Engineer: The target is an AlpA family transcriptional regulator from Citricoccus muralis: MEEDQLYRPGPTAEYLGSTVNTLAYWRYVGQGPAFIKIGRNVSYRGSDVKAWLQAQTRTRTGEHASA

The starting antibody Fv is: VH: QVQLQQSGPELVRPGASVKMSCKASGYTFTSYAIHWVKQRPGQALEWIGMIFIDVDLITLNQKFRGKATLNVDKSSNTAYMQLSSLTSEDSAVYYCARHRRGLDYWGQGTTLTVSS VL: DIQMTQSPASLSASVGETVTITCRASENILNSLTWYQQKQGKSPQLLVYNADKLAEGVPSRFSGSGSGTQFSLKINSLQPEDFGGYFCQHPGIFTLTFGGGTKLEVK

In silico complex, binder last:
Amino acid sequence: MEEDQLYRPGPTAEYLGSTVNTLAYWRYVGQGPAFIKIGRNVSYRGSDVKAWLQAQTRTRTGEHASA
Amino acid sequence: QVQLQQSGPELVRPGASVKMSCKASGYTFTSYAIHWVKQRPGQALEWIGMIFIDVDLITLNQKFRGKATLNVDKSSNTAYMQLSSLTSEDSAVYYCARHRRGLDYWGQGTTLTVSS
Amino acid sequence: DIQMTQSPASLSASVGETVTITCRASENILNSLTWYQQKQGKSPQLLVYNADKLAEGVPSRFSGSGSGTQFSLKINSLQPEDFGGYFCQHPGIFTLTFGGGTKLEVK
């Protein structure tokens, strides 16, 4: 995922191993990566997705073992 | 065209360590996470852990903390998993898989046999 | 922690029958559910992602359905090549959870 590129929810979900529905839920409840909304169009900046992902970590060897 | 080629079978003694590899080709290696999965004979699939390659972020199943160590070599498009302090419970087939829309491409598996 | 309960564990059926395998999540996972097929001695293969989307090359006799906590894989008009193992999976971002599997055997 390129740092300065904008991605639609589909490609962002594929990168994260998630779904478009999960991303939409996170936006609604104020969770997940930072996003850019212009009208009805949602985009994610690569740097914001990576920063969010790294902020979810606890250690390099693991965190929550089950989900 | 996407392929994940795993290293060959391993026969080792209890207490040893083993390092297995998963070489990716046919796509941009850093674009998708690599997962590792264990399957004992006749058993269900068990998730070991994953790596987000472009940010070097590793997540392990708690059951495998201290057992498994994940690494990548971006220059050779290769993911590695090391298993330590081997016991007979570690005898299994180990898969690597790419996650994009589910685990859409799997390696052929590496069979590990831990034998006295 | 999200647990996936898959049923049945074993199922016998004849060629031409229609079968359904179910998977239940311990909490709402929206449509984040994936199905895999694994034939004896082979790597798993992706069948369905996002609960109801067929992977490329998967025959249309396979279909996935469900959302929230209840999911199903349906196989219409079983073919000889459909016998084997089936697994559901929830792909959490930091953890993946597999169901216990279903062995589909010829009657």

Where does it sit?

Analyst: Across target helices bearing Glu14 to Leu16, Asn21 to Trp26 and Lys50 to Arg60, plus the Gly17 to Thr19 loop. Every structure and outcome here is computed, not measured. Numbering runs sequentially along each chain.

Engineer: In the first round, is light S32P + N50S + I93F predicted to bind better, worse or the same?

Analyst: Far worse. Light Ile93 rests against target Leu16, Trp26 and Trp52, while light Ser32 and Asn50 only graze the target. The variant has no reliable placement. Phenylalanine may crowd that hydrophobic patch, or proline may distort its loop; their effects cannot be separated.

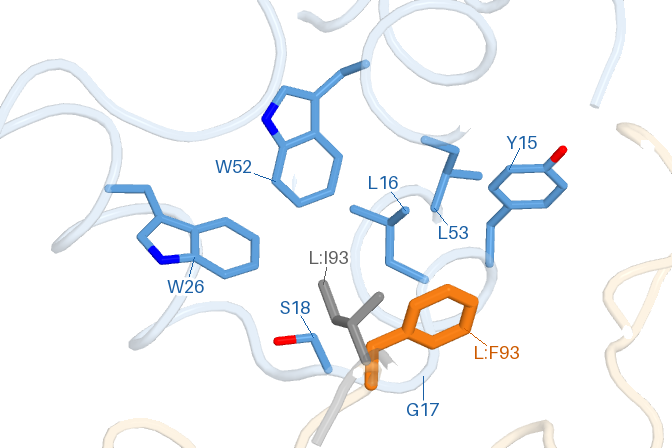
Light I93F near target Leu16, Trp26 and Trp52, with the old side chain gray, the new one orange and target residues blue. The close-ups each come from a single predicted structure, whose polar contacts are dashed; the text goes by what most predictions agree on, which may be fewer bonds.

Engineer: Would heavy V55I bind better or worse in the model?

Analyst: Better, so it becomes the working design. Valine meets target Lys50 and Gln54; isoleucine meets Lys50 and Leu53. The extra carbon probably improves the hydrophobic fit. Heavy Phe52 also gains target Tyr15, and light Leu30 gains target Tyr25.

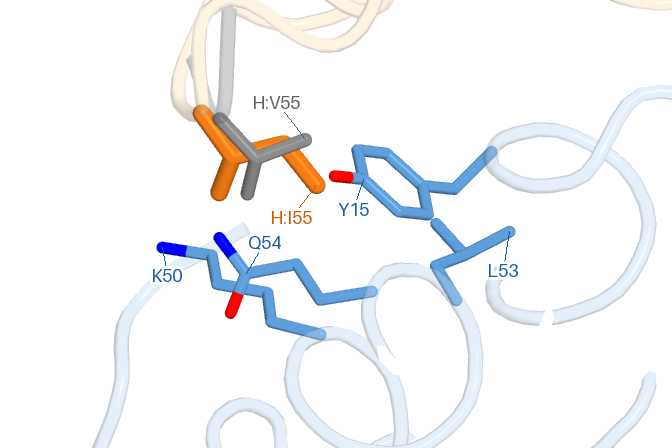
Heavy V55I beside target Lys50, Leu53 and Gln54.

Engineer: Is heavy F52Y likely to hurt the interaction?

Analyst: No, predicted binding stays about level. Both rings lie against target Tyr15, Leu16 and Leu53. Tyrosine adds a hydrogen bond to the Leu16 backbone, without clear benefit here, so phenylalanine stays.

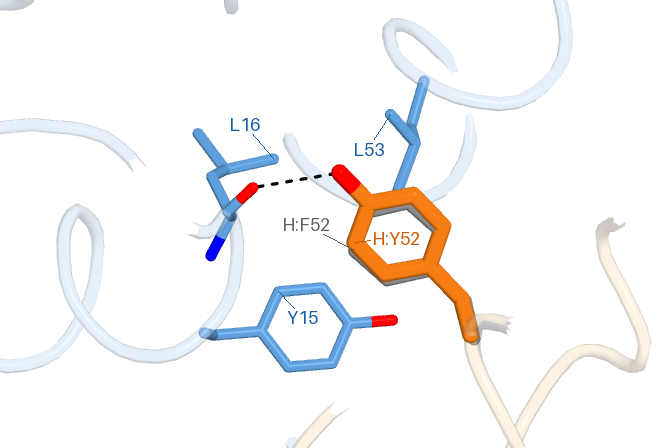
Heavy F52Y with target Tyr15, Leu16 and Leu53.

Engineer: Does light N31D tighten or loosen the modelled complex?

Analyst: It tightens it and is kept. Aspartate preserves asparagine's hydrogen bonds to target Thr19 and Asn21 and nestles against Thr19, as light Asn50 now does too. A carboxylate may accept those bonds more strongly with the same reach.

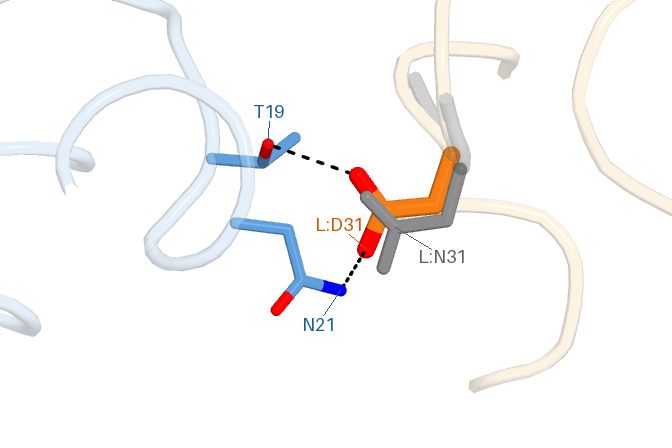
Light N31D beside target Thr19 and Asn21.

Engineer: How does the prediction for heavy R100N compare with the working design?

Analyst: Far worse. Arginine lies along target Glu14 and forms a salt bridge with it. Short, neutral asparagine hardly reaches Glu14, and the lost charge pairing probably explains the drop.

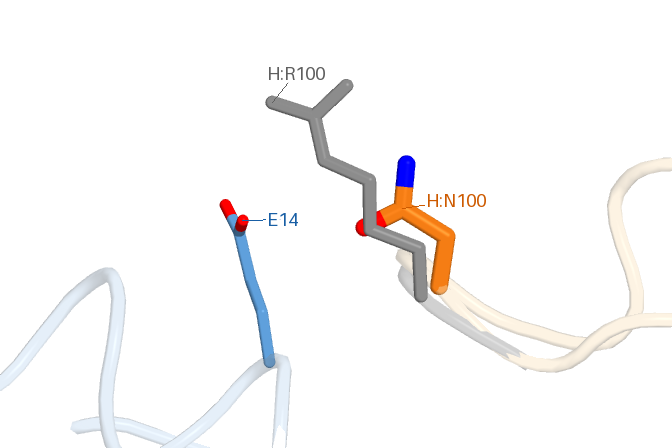
Heavy R100N facing target Glu14.

Engineer: Would heavy A33T be expected to bind better or worse?

Analyst: About the same, so alanine stays. It has no consistent contact with the target, and threonine merely brushes target Tyr15, apparently too lightly to matter.

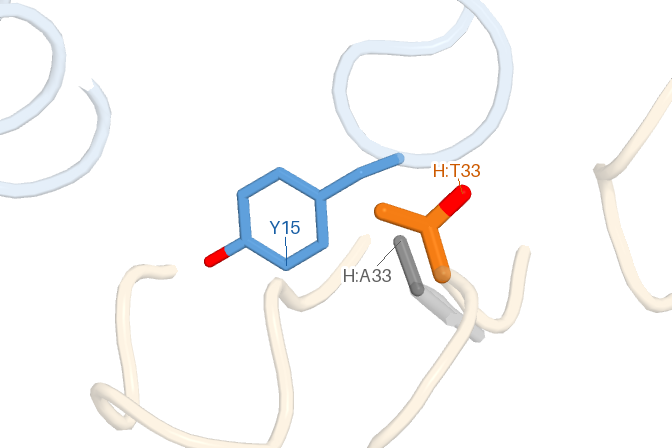
Heavy A33T near target Tyr15.

Engineer: Is heavy L57F + heavy R101G + light D31G likely to do harm?

Analyst: Yes, predicted binding is far worse. The working design has heavy Leu57 against target Leu53 and Thr57, heavy Arg101 salt-bridged to target Glu14, and light Asp31 bonded to target Thr19 and Asn21. The variant finds no dependable position. The glycines remove polar side chains and phenylalanine adds bulk, but no single replacement can be blamed.

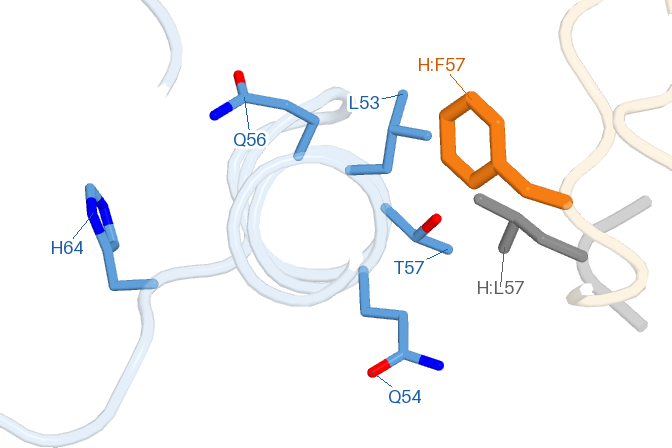
Heavy L57F near target Leu53, Gln56 and Thr57.

Engineer: In the model, does heavy H99Q tighten or loosen the complex?

Analyst: It tightens it, and joins the working design. Histidine simply leans on target Gly17. Glutamine keeps that contact and hydrogen-bonds to the backbone of target Tyr15 and Leu16. Its flexible amide probably reaches groups that the ring cannot.

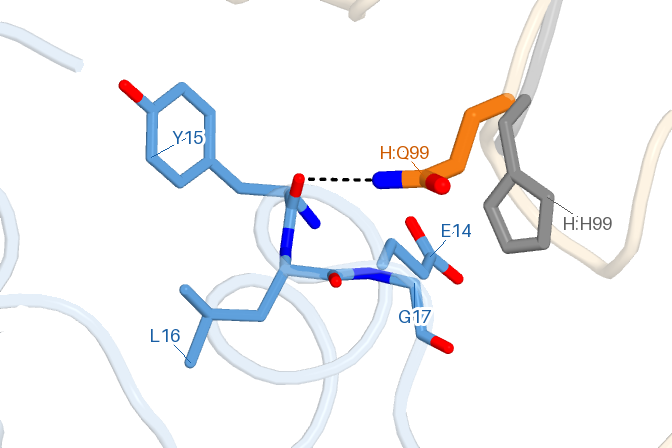
Heavy H99Q beside target Tyr15, Leu16 and Gly17.

Engineer: Is light P91N predicted to be better, worse or the same?

Analyst: About the same, so proline remains. Proline skims target Gly17, whereas asparagine bonds to its backbone, and light Ser32 gains a hydrogen bond to target Thr22. These bonds may only repay the cost of displacing water.

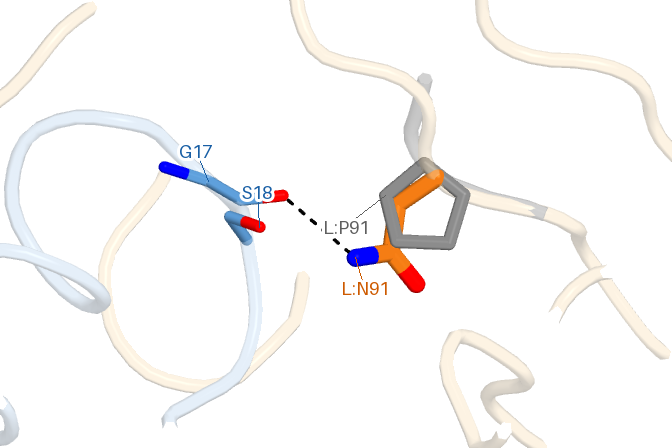
Light P91N near target Gly17 and Ser18.

Engineer: Would light T95S improve or weaken predicted binding?

Analyst: Neither appreciably, and threonine stays. Its faint contact with target Arg60 disappears with serine, and light Phe94 loses target Thr57. This position seems peripheral.

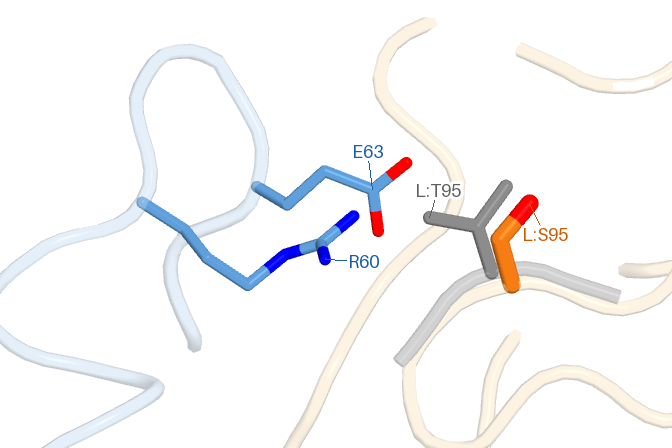
Light T95S near target Arg60 and Glu63.

Engineer: Is light F94H likely to hurt?

Analyst: No, the modelled interaction is much the same, and the replacement is not adopted. Phenylalanine covers target Leu53, Gln56, Thr57 and Arg60; histidine keeps only Gln56 and Arg60. Heavy Ile55 also shifts from target Leu53 to Gln54. Full coverage here appears dispensable.

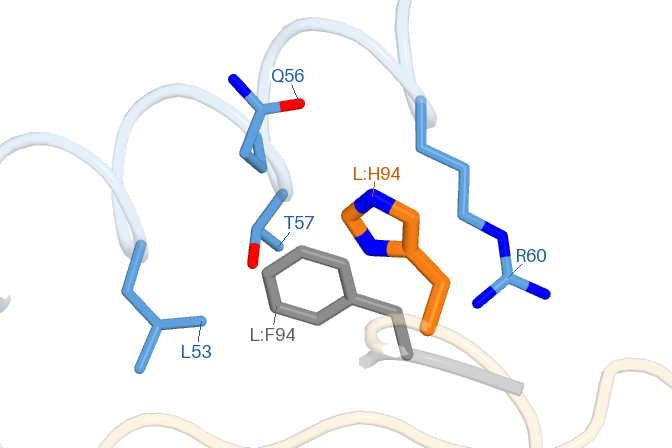
Light F94H with target Leu53, Gln56, Thr57 and Arg60.

Engineer: Does heavy D54E tighten or loosen the computed complex?

Analyst: It loosens it, so aspartate stays. Both acids hydrogen-bond to target Tyr15 and the Met1 backbone, and form a salt bridge with Lys50. Glutamate rests against Met1 and Lys50 instead of Tyr15. The contacts do not clearly explain the loss, though the longer chain may be costlier to hold still.

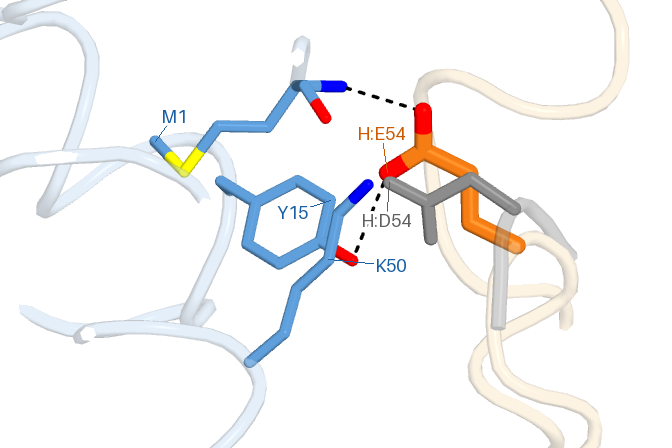
Heavy D54E among target Met1, Tyr15 and Lys50.

Engineer: Is heavy F52Y + light P91N + light F94L predicted to be better, worse or the same?

Analyst: Better, and all three carry forward. Heavy Tyr52 adds a hydrogen bond to the target Leu16 backbone. Light Asn91 settles against target Gly17 and bonds to its backbone. Light Leu94 keeps phenylalanine's contacts with target Leu53, Gln56, Thr57 and Arg60. The first two changed little separately and leucine has no round of its own, so the credit belongs to the combination.

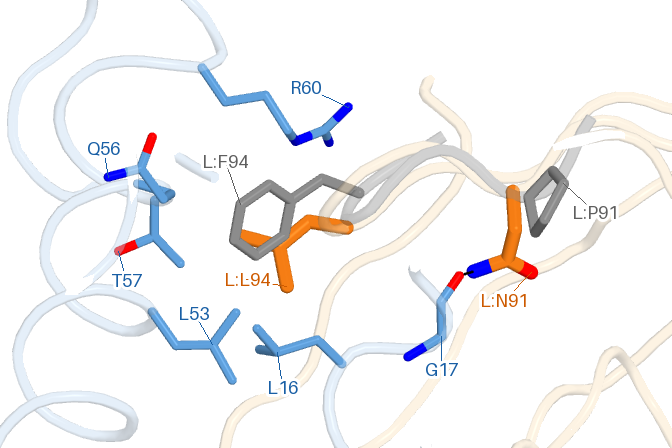
Light F94L + P91N with target Gly17, Leu53, Gln56, Thr57 and Arg60.

Engineer: Would light L94I bind better or worse in the model?

Analyst: About equally, so leucine stays. Isoleucine gives up target Leu53, and light Asn91 loses its bond to target Gly17, while light Ile93 gains target Leu16 and Ser18. Those shifts may cancel.

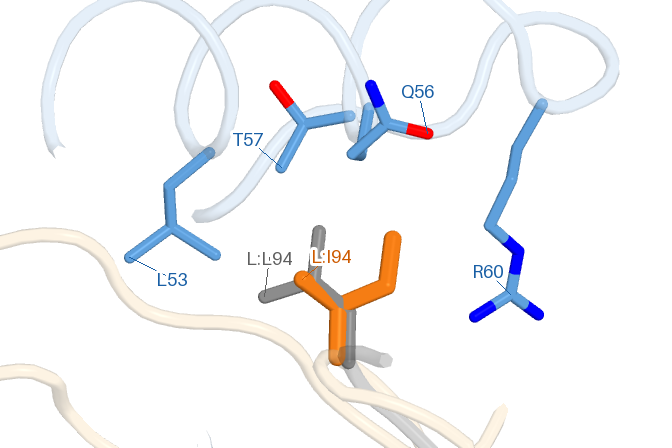
Light L94I with target Leu53, Gln56, Thr57 and Arg60.

Engineer: Is heavy Y32T + heavy Y52F + light D31Q likely to damage the interaction?

Analyst: Yes, the prediction is far worse, and the set is dropped. Heavy Thr32 loses tyrosine's light touch on target Glu14. Heavy Phe52 contacts target Leu16 but cannot bond to its backbone. Light Gln31 still bonds to target Asn21 but loses Thr19 and aspartate's snug fit. The missing hydrogen bonds plausibly contribute, though this round isolates none.

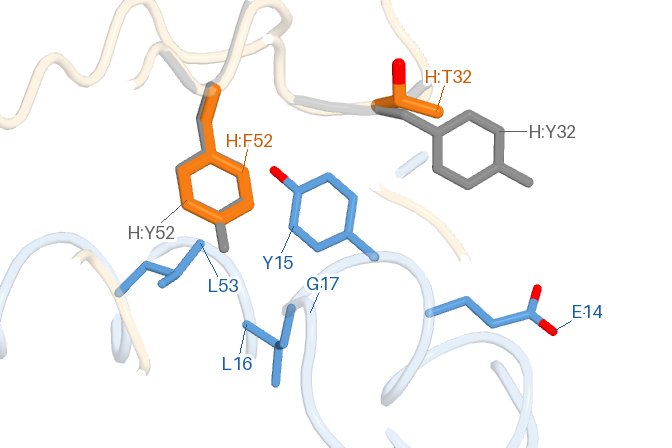
Heavy Y52F + Y32T near target Glu14, Tyr15, Leu16 and Leu53.

Engineer: Does heavy Q99E tighten or loosen the modelled complex?

Analyst: It loosens it greatly. Glutamate still meets target Gly17 but loses glutamine's bonds to the Tyr15 and Leu16 backbone, and light Asn91 sits less closely against Gly17. A carboxylate cannot donate hydrogen bonds to backbone carbonyls, and nearby target Glu14 may repel it.

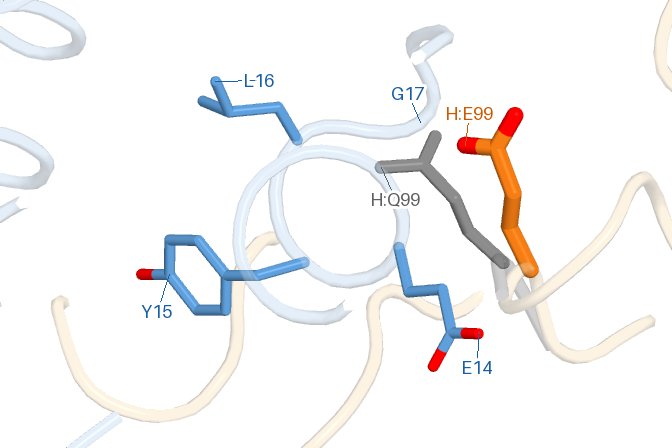
Heavy Q99E beside target Glu14, Tyr15, Leu16 and Gly17.

Engineer: Which design comes out best overall?

Analyst: The one with heavy F52Y + V55I + H99Q and light N31D + P91N + F94L, predicted to bind far better than the start, with a confidently modelled interface: VH: QVQLQQSGPELVRPGASVKMSCKASGYTFTSYAIHWVKQRPGQALEWIGMIYIDIDLITLNQKFRGKATLNVDKSSNTAYMQLSSLTSEDSAVYYCARQRRGLDYWGQGTTLTVSS VL: DIQMTQSPASLSASVGETVTITCRASENILDSLTWYQQKQGKSPQLLVYNADKLAEGVPSRFSGSGSGTQFSLKINSLQPEDFGGYFCQHNGILTLTFGGGTKLEVK

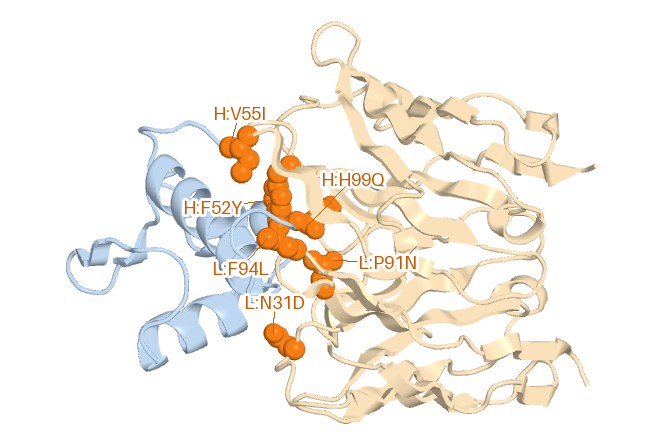
The whole final complex, with the target pale blue, the binder pale orange and side chains that differ from the start as orange spheres.

Engineer: What does this target want from a binder?

Analyst: The predictions favor polar groups with the right reach and charge. Heavy Arg100 pairs with target Glu14, accompanied by heavy Arg101, which is never varied alone. A neutral amide at heavy 99 suits the target Tyr15 and Leu16 backbone. Short acids suit heavy 54, facing target Tyr15 and Lys50, and light 31, facing target Thr19 and Asn21.

Hydrophobic side chains complete the interface: heavy Ile55 and Leu57 along the target helix bearing Leu53, and light Ile93 against target Trp26 and Trp52. Heavy Tyr52, light Asn91 and light Leu94 are favored as a set, although light 94 tolerates several shapes. Heavy 33 and light 95 appear indifferent to small changes.

The predictions argue against a short neutral residue at heavy 100, an acid at heavy 99 and a longer acid at heavy 54. They also discourage changing several established contacts at once to side chains of very different size, or assuming that an added hydrogen bond is enough.